# Residue replacements in a minibinder against a Pedobacter winged helix-turn-helix domain

The binder covered a patch of the target, a winged helix-turn-helix domain from Pedobacter, that was built from both helix and strands. The helical part mixed leucines with polar and charged side chains, while the strands offered a hydrophobic surface of leucine, tryptophan and phenylalanine.

Target sequence: MKTGKNTISTRAWTFIRSRDSFTTEEFMQAMGMRQKEALDILQQLHDERLILLKWVEEKGKLCFIKASPVNDGIN

Starting minibinder, 83 residues: SEEEEEDAREILREILEFAELFVEALSKGLLSEKEAEEAIKKLKEALFKKFPKVREFLEKWWKIAEPALKEILKKYMELKAAQ

Computed backbone of the complex, before any changes:
Amino acid sequence: MKTGKNTISTRAWTFIRSRDSFTTEEFMQAMGMRQKEALDILQQLHDERLILLKWVEEKGKLCFIKASPVNDGIN
Amino acid sequence: SEEEEEDAREILREILEFAELFVEALSKGLLSEKEAEEAIKKLKEALFKKFPKVREFLEKWWKIAEPALKEILKKYMELKAAQ
Repeated sequence: MKTGKNTISTRAWTFIRSRDSFTTEEFMQAMGMRQKEALDILQQLHDERLILLKWVEEKGKLCFIKASPVNDGIN
Repeated sequence: SEEEEEDAREILREILEFAELFVEALSKGLLSEKEAEEAIKKLKEALFKKFPKVREFLEKWWKIAEPALKEILKKYMELKAAQ
């Protein structure tokens, strides 16, 4: 399933692969977009079982993390 | 005191910031019901650990915030079940 339309998806994955977790704000800043647009992309990645939204104790808030390859069967 | 007043403002900011993401995450299916319930519990634990000096203020606000967040969750779960 396609999500962020070519270049945006590539930039999004480059950002995501470089870290264990990220906040919505961090993703917004890295991609240069507003929260609504950022969450639409993140929703698509979540629907594809590539990321999860989970409480991260070190940051004290809900953050996105990469889904385990074993859990979603995609890559 | 000024320190307590600043803590109170930070508590409200953190609750509102959480609520904004929480509503959007539920509407977009980013949290299951179990995950949403756990997130509410985690927020409580984090706030009470972070702001011990204003515990009475936090308890009063949490009595308002928790039911509101749970009602939001209930409404979204009902909407999903109706679809």

In the starting design, the binder's first helix placed F18 on target W55 and L62, L21 on target L62, and E24 and K28 against the target's helical surface. The following loop added L30 and L31, and the second helix brought A39, K42 and L43 to the target's strands. All structures and outcomes were computed rather than measured, with each effect coming from a comparison of predicted interfaces.

## Trial 1: K28N

The K28N mutant was predicted to bind the target less avidly than the starting design. Binder K28 had rested against target L39 and Q43, with a salt bridge to D40 and a backbone hydrogen bond to Q43. Asparagine held no lasting contact, and the binder adopted a different pose. The shorter side chain probably could not reach across this surface.

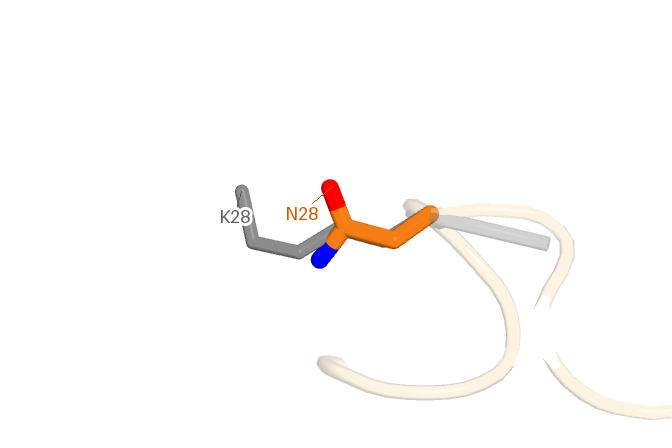
K28N, with the old binder laid onto the new pose, the old side chain gray and the new one orange; target residues, blue in close-ups, were too distant to draw. Each close-up shows one of several predicted models, with close polar atoms joined by dashes; only those that persist from model to model count as bonds in the text.

## Trial 2: E20K

In predicted binding, E20K against the best design so far was about a tie. Glutamate and lysine alike only grazed target Q35 from the first helix, which suggested that charge mattered little at this peripheral position. The replacement was not kept.

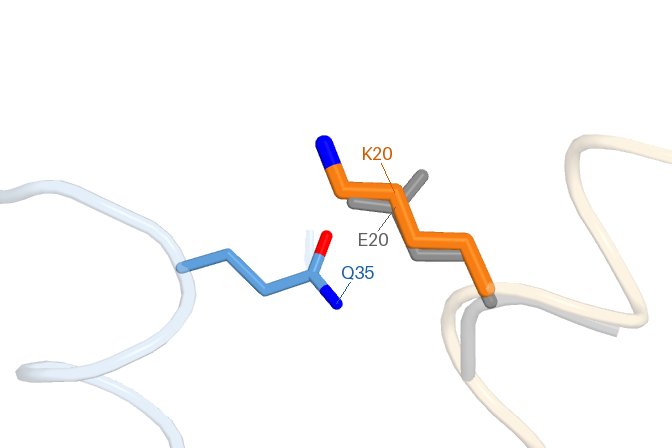
E20K beside target Q35.

## Trial 3: L21H+L43F

For the L21H+L43F variant, the modelled interface bound worse. Binder L21 had lain against target L62, and binder L43 against target W55. Neither new residue kept a steady contact, and the pose changed. A more polar histidine or a bulkier phenylalanine might each have fitted the hydrophobic strands poorly, but their effects could not be separated.

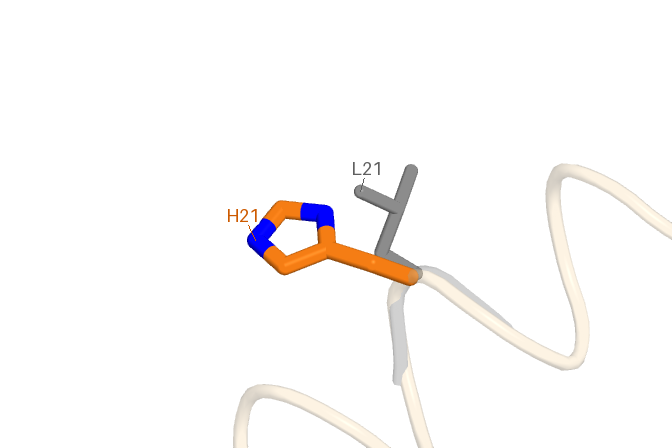
L21H, with the old binder laid onto the new pose and no target residue near enough to draw.

## Trial 4: E17R

With E17R, the binder was expected to bind less tightly. Binder E17, in the first helix, had formed a salt bridge with target K61, whereas arginine merely brushed target E25. Reversing the charge likely removed an attraction without supplying a comparable one.

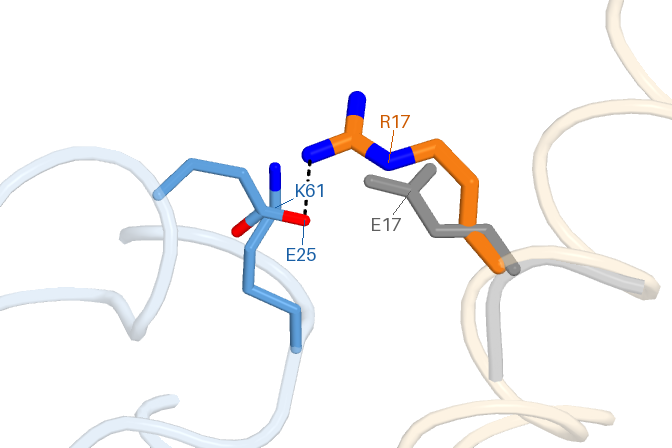
E17R with target E25 and K61.

## Trial 5: E24Q+A39F

The takeaway for E24Q+A39F was that predicted binding deteriorated sharply. Binder E24 had leaned on target L39, and binder A39 on target L62. The variant could not be placed reliably on the target. A phenyl ring may have been too large for a space that held a methyl group, although neither replacement was tested alone.

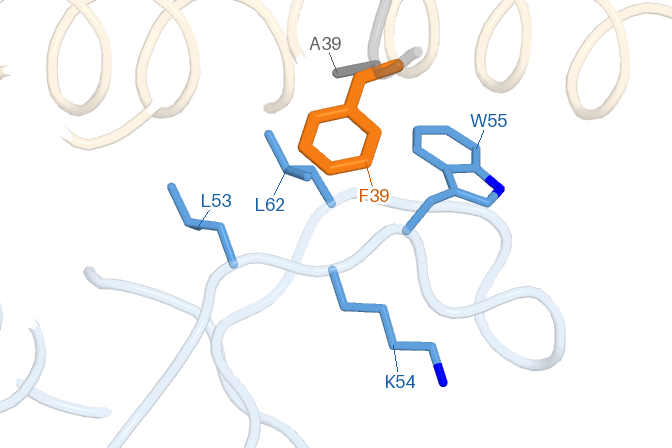
A39F with target L53, K54, W55 and L62.

## Trial 6: K28Y+L31I

K28Y+L31I, applied to this binder, yielded a far looser binder in the prediction. It altered both the lysine that met target L39, D40 and Q43 and the loop leucine that sat on target L53. No dependable pose emerged, so there were no new contacts to interpret, and this trial alone could not assign the loss to either replacement.

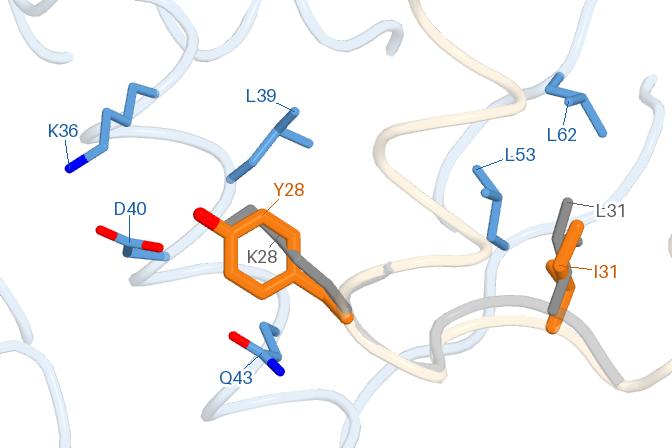
K28Y+L31I laid onto the earlier design's pose, with target K36, L39, D40, Q43, L53 and L62.

## Trial 7: L43A

The L43A mutant was predicted to bind less avidly than the best design so far. Binder L43, in the second helix, had pressed against target W55. Alanine lost that contact and the pose shifted, presumably because a methyl group was too short to reach the indole ring.

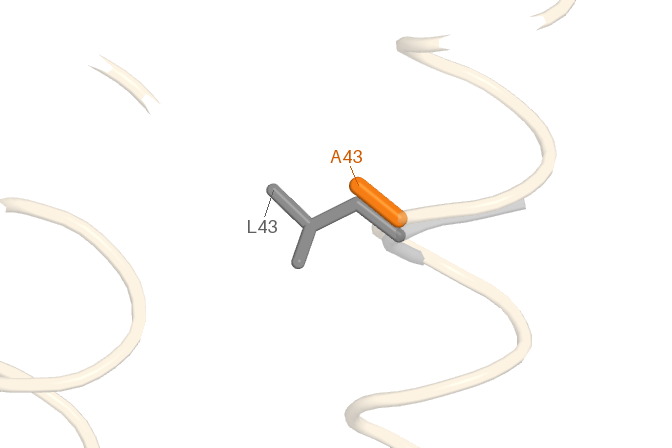
L43A, with the old binder laid onto the new pose and no target residue within drawing range.

## Trial 8: F18V

Between F18V and the best design so far, the advantage in computed binding went to the existing design. Binder F18 had spanned target W55 and L62. Valine held neither, and the binder moved on the target. Hydrophobicity alone seemed insufficient here without the reach and flat shape of the phenyl ring.

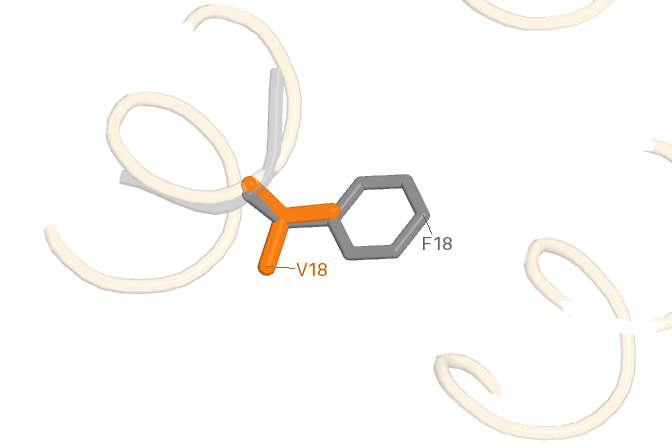
F18V, with the old binder laid onto the new pose and no target residue close enough to show.

## Trial 9: L43D

For the L43D variant, the modelled interface bound far worse. Where leucine had supported a contact with target W55, aspartate left the binder without a credible placement. The loss exceeded that seen with alanine, plausibly because burying a charge against tryptophan added a cost to the missing hydrophobic contact.

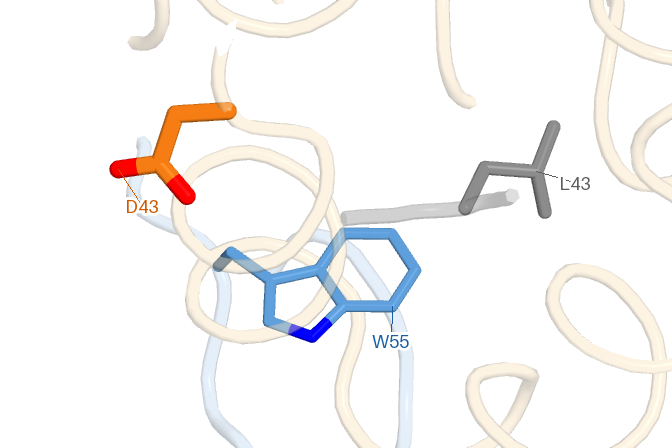
L43D laid onto the earlier design's pose, with target W55.

## Trial 10: L31M

With L31M, the binder was expected to bind less tightly. Methionine kept this loop position's contact with target L53 and also reached target L62, while the pose shifted. The contacts did not explain the loss, but they showed that touching more of the target did not guarantee a gain.

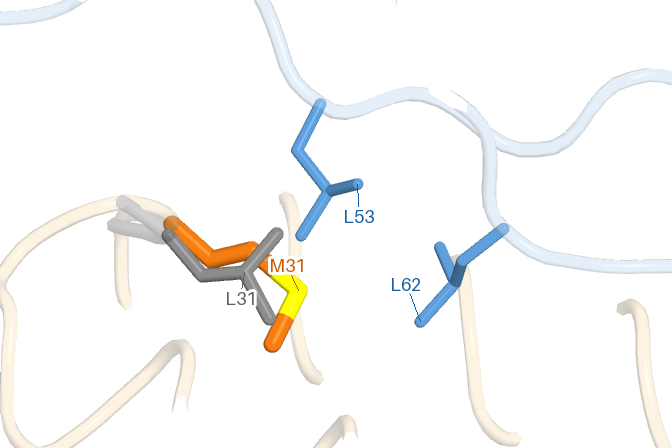
L31M with target L53 and L62.

## Trial 11: F18W+K28I

The takeaway for F18W+K28I was that predicted binding deteriorated. Binder F18 had engaged target W55 and L62, and binder K28 had engaged target L39, D40 and Q43. The variant settled in another pose, with neither new side chain in sustained contact. Tryptophan may have been too bulky or isoleucine too short, and either could have been responsible.

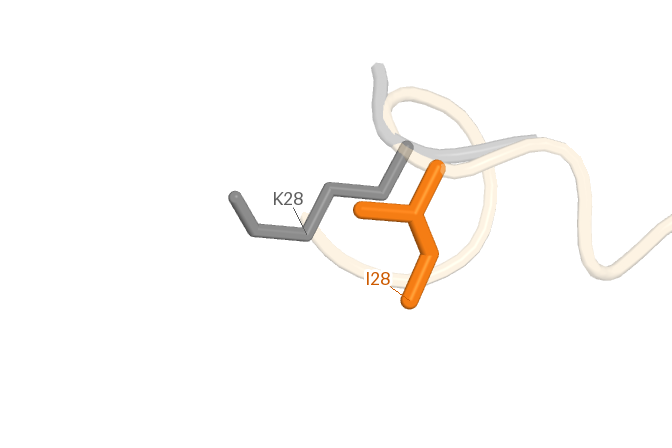
K28I, with the old binder laid onto the new pose and no target residue near enough to draw.

## Trial 12: F18I+K28I

F18I+K28I, applied to this binder, was computed to yield a much looser complex. Both first-helix positions received a β-branched side chain, and no trustworthy pose was found. Disturbing the contacts with the target's strands and helical surface together may have left too little to orient the binder, though the share of each replacement remained unknown.

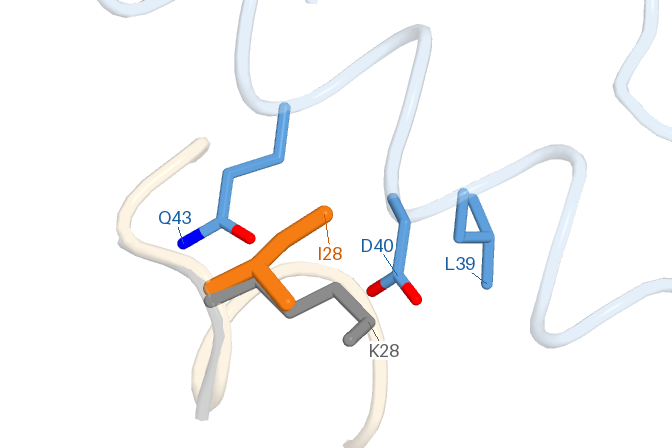
K28I, with the variant laid onto the earlier design's pose beside target L39, D40 and Q43.

## Trial 13: K28Y

The K28Y mutant was predicted to bind more avidly than the best design so far, which until then was still the starting design. Tyrosine gave up the salt bridge to target D40 but kept the packing against L39 and Q43 and the backbone hydrogen bond to Q43. Elsewhere, binder E24 gained a hydrogen bond to target Q35, and binder L30 a backbone hydrogen bond to target H46. The ring may have seated this end of the binder more snugly. K28Y was carried forward.

This variant differed from that of trial 6 only at binder position 31, so L31I accounted for that loss, at least alongside tyrosine.

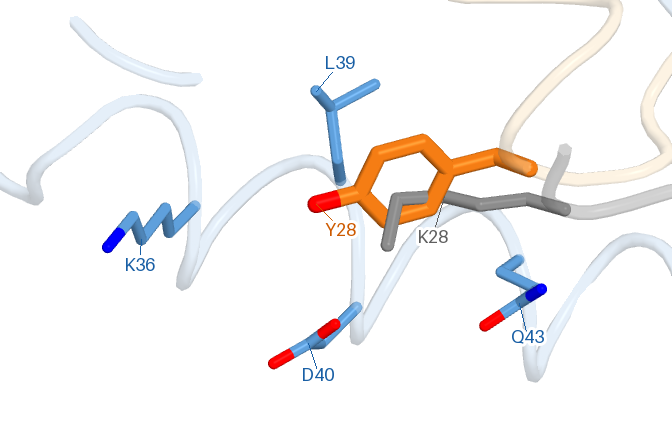
K28Y with target K36, L39, D40 and Q43.

## Trial 14: L16Q+K41E

Between L16Q+K41E and the best design so far, the advantage in predicted binding went to the variant. Binder positions 16 and 41, in the first and second helices, had no persistent contact with the target before or after, so the contacts did not explain the gain. An indirect effect through helix packing or overall charge was possible. Both replacements were carried forward with K28Y, and neither could be credited alone.

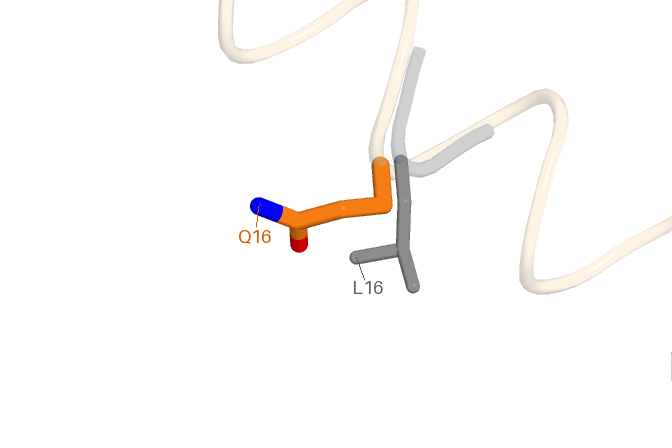
L16Q, with no target residue close enough to draw.

## Trial 15: Y28K

For the Y28K variant, the modelled interface bound far worse. The restored lysine kept the packing and backbone hydrogen bond with target Q43, but lost target L39 and did not recover its original salt bridge to target D40. The backbone hydrogen bond between binder L30 and target H46 also disappeared, supporting the idea that tyrosine helped position the neighboring loop.

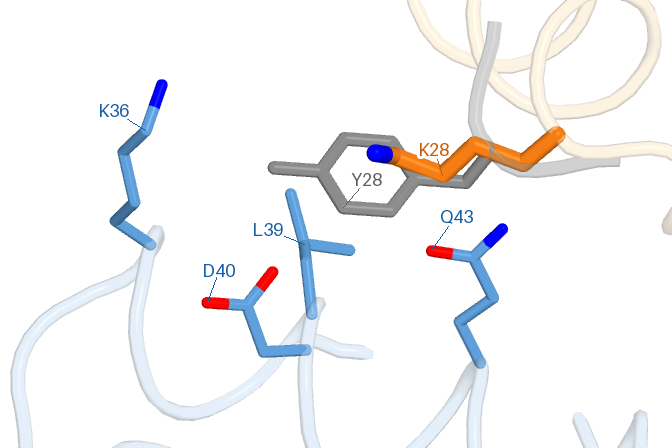
Y28K with target K36, L39, D40 and Q43.

## Trial 16: F18M

With F18M, the binder was expected to bind much less tightly. The contacts of binder F18 with target W55 and L62 vanished, and the binder docked differently. Methionine offered more length than valine, yet it also failed to substitute, which pointed to a need for the rigid, flat face of phenylalanine.

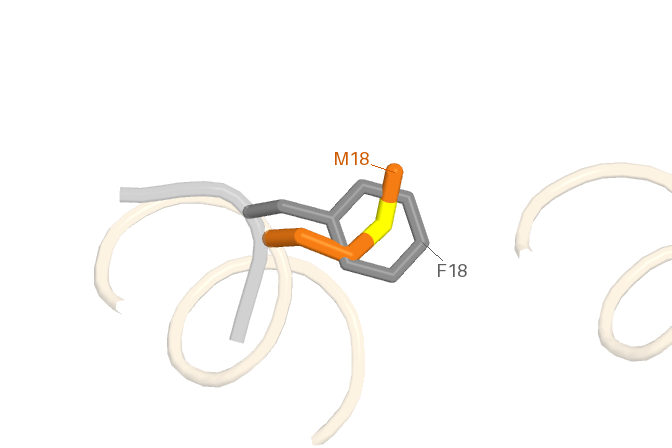
F18M, with the old binder laid onto the new pose and no target residue within drawing range.

## Trial 17: Y28F

The takeaway for Y28F was that computed binding deteriorated greatly. Removing only the hydroxyl cost binder position 28 its contacts with target L39 and Q43, and the pose changed. Tyrosine and lysine, which both held this site, shared length and a polar tip, so that combination may have mattered. No hydrogen bond had been traced specifically to the hydroxyl, however, and its role stayed uncertain.

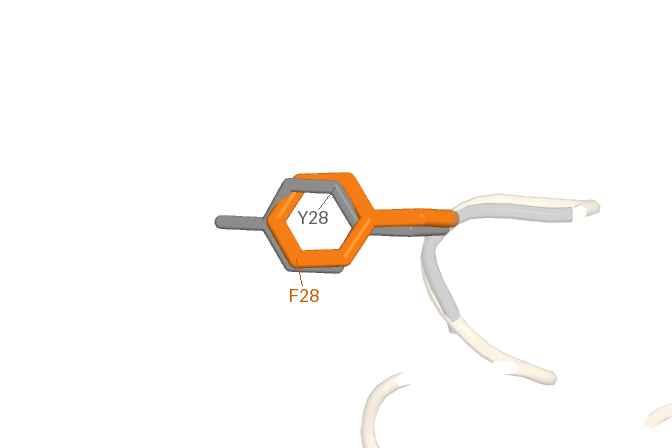
Y28F, with the old binder laid onto the new pose and no target residue close enough to show.

## Trial 18: L30F

L30F, applied to the best design so far, yielded a tighter binder in the prediction. The loop leucine had touched target H46 and F64 and made a backbone hydrogen bond to H46. Phenylalanine preserved these interactions and extended to target L39, L42, Q43 and L53. The larger ring appeared to fill a mostly hydrophobic hollow between the target's helical surface and its strands. L30F was carried forward.

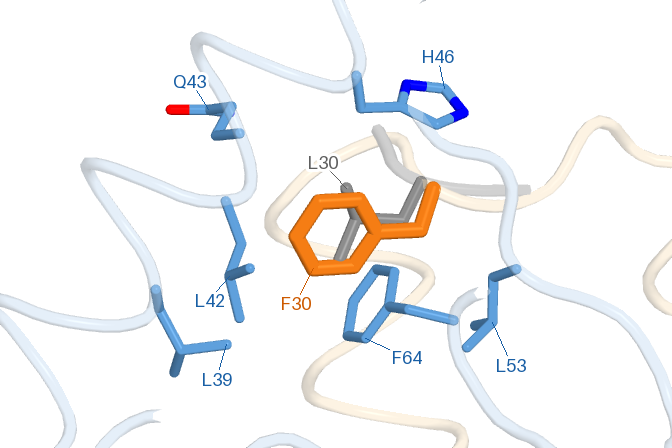
L30F with target L39, L42, Q43, H46, L53 and F64.

## Trial 19: L58A

The L58A mutant was predicted to bind about as avidly as the best design so far. Binder position 58 lay in the third helix and made no regular contact with the target as either leucine or alanine, which probably explained the tolerance. The replacement was not kept.

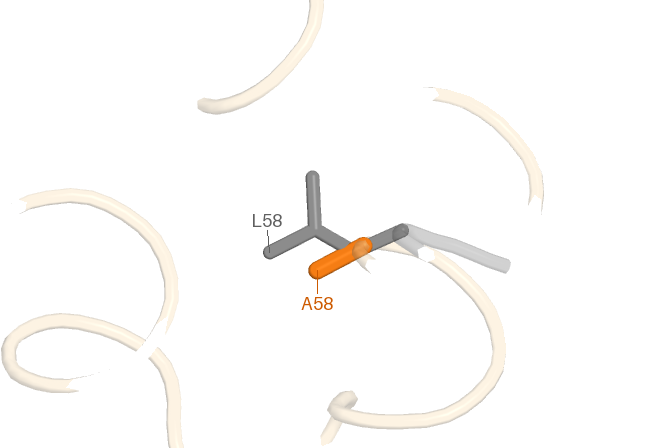
L58A, with no target residue near enough to draw.

## The resulting design: L16Q+K28Y+L30F+K41E

The best design overall combined L16Q+K28Y+L30F+K41E. It was predicted to bind far better than the starting design, and its interface was modelled with confidence.

Final sequence: SEEEEEDAREILREIQEFAELFVEALSYGFLSEKEAEEAIEKLKEALFKKFPKVREFLEKWWKIAEPALKEILKKYMELKAAQ

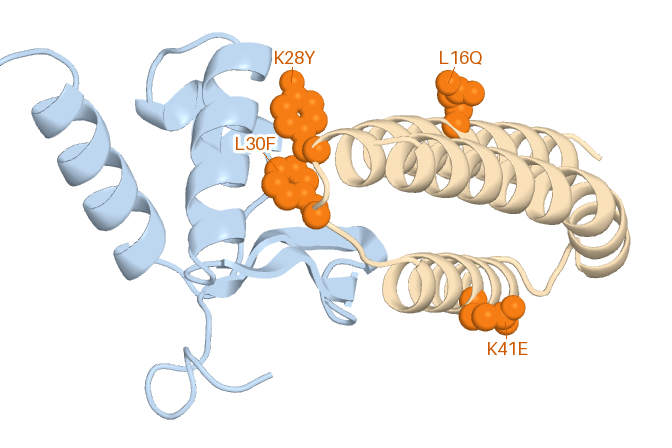
The whole final complex, with the target pale blue, the binder pale orange and the side chains that differed from the start as orange spheres.

## What this target wanted from a binder

Over the target's strands, the predictions favored closely fitted hydrophobic side chains. Binder F18 bridged target W55 and L62, binder L21 and A39 met target L62, binder L31 met target L53, and binder L43 and A46 met target W55. Binder K42 also lay against that tryptophan while forming a salt bridge with target E57.

Toward the target's helical surface, they favored aromatic residues at the end of the binder's first helix and in its loop. Tyrosine at binder position 28 covered target L39 and Q43, and phenylalanine at position 30 reached from there to target L53 and F64. Binder E24 added packing against target L39 and a hydrogen bond to target Q35. Away from the interface, L16Q+K41E was favored as a pair for reasons that remained unclear.

The predictions argued against valine or methionine at binder position 18, asparagine or phenylalanine at 28, methionine or isoleucine at 31, and alanine or especially aspartate at 43. Arginine at binder position 17 was also disfavored, although the salt bridge from E17 to target K61 was not among the final contacts. L21H+L43F and E24Q+A39F were disfavored as pairs. Overall, the predictions favored preserving the fit around target W55 and L62 while adding aromatic packing around target L39, Q43 and H46.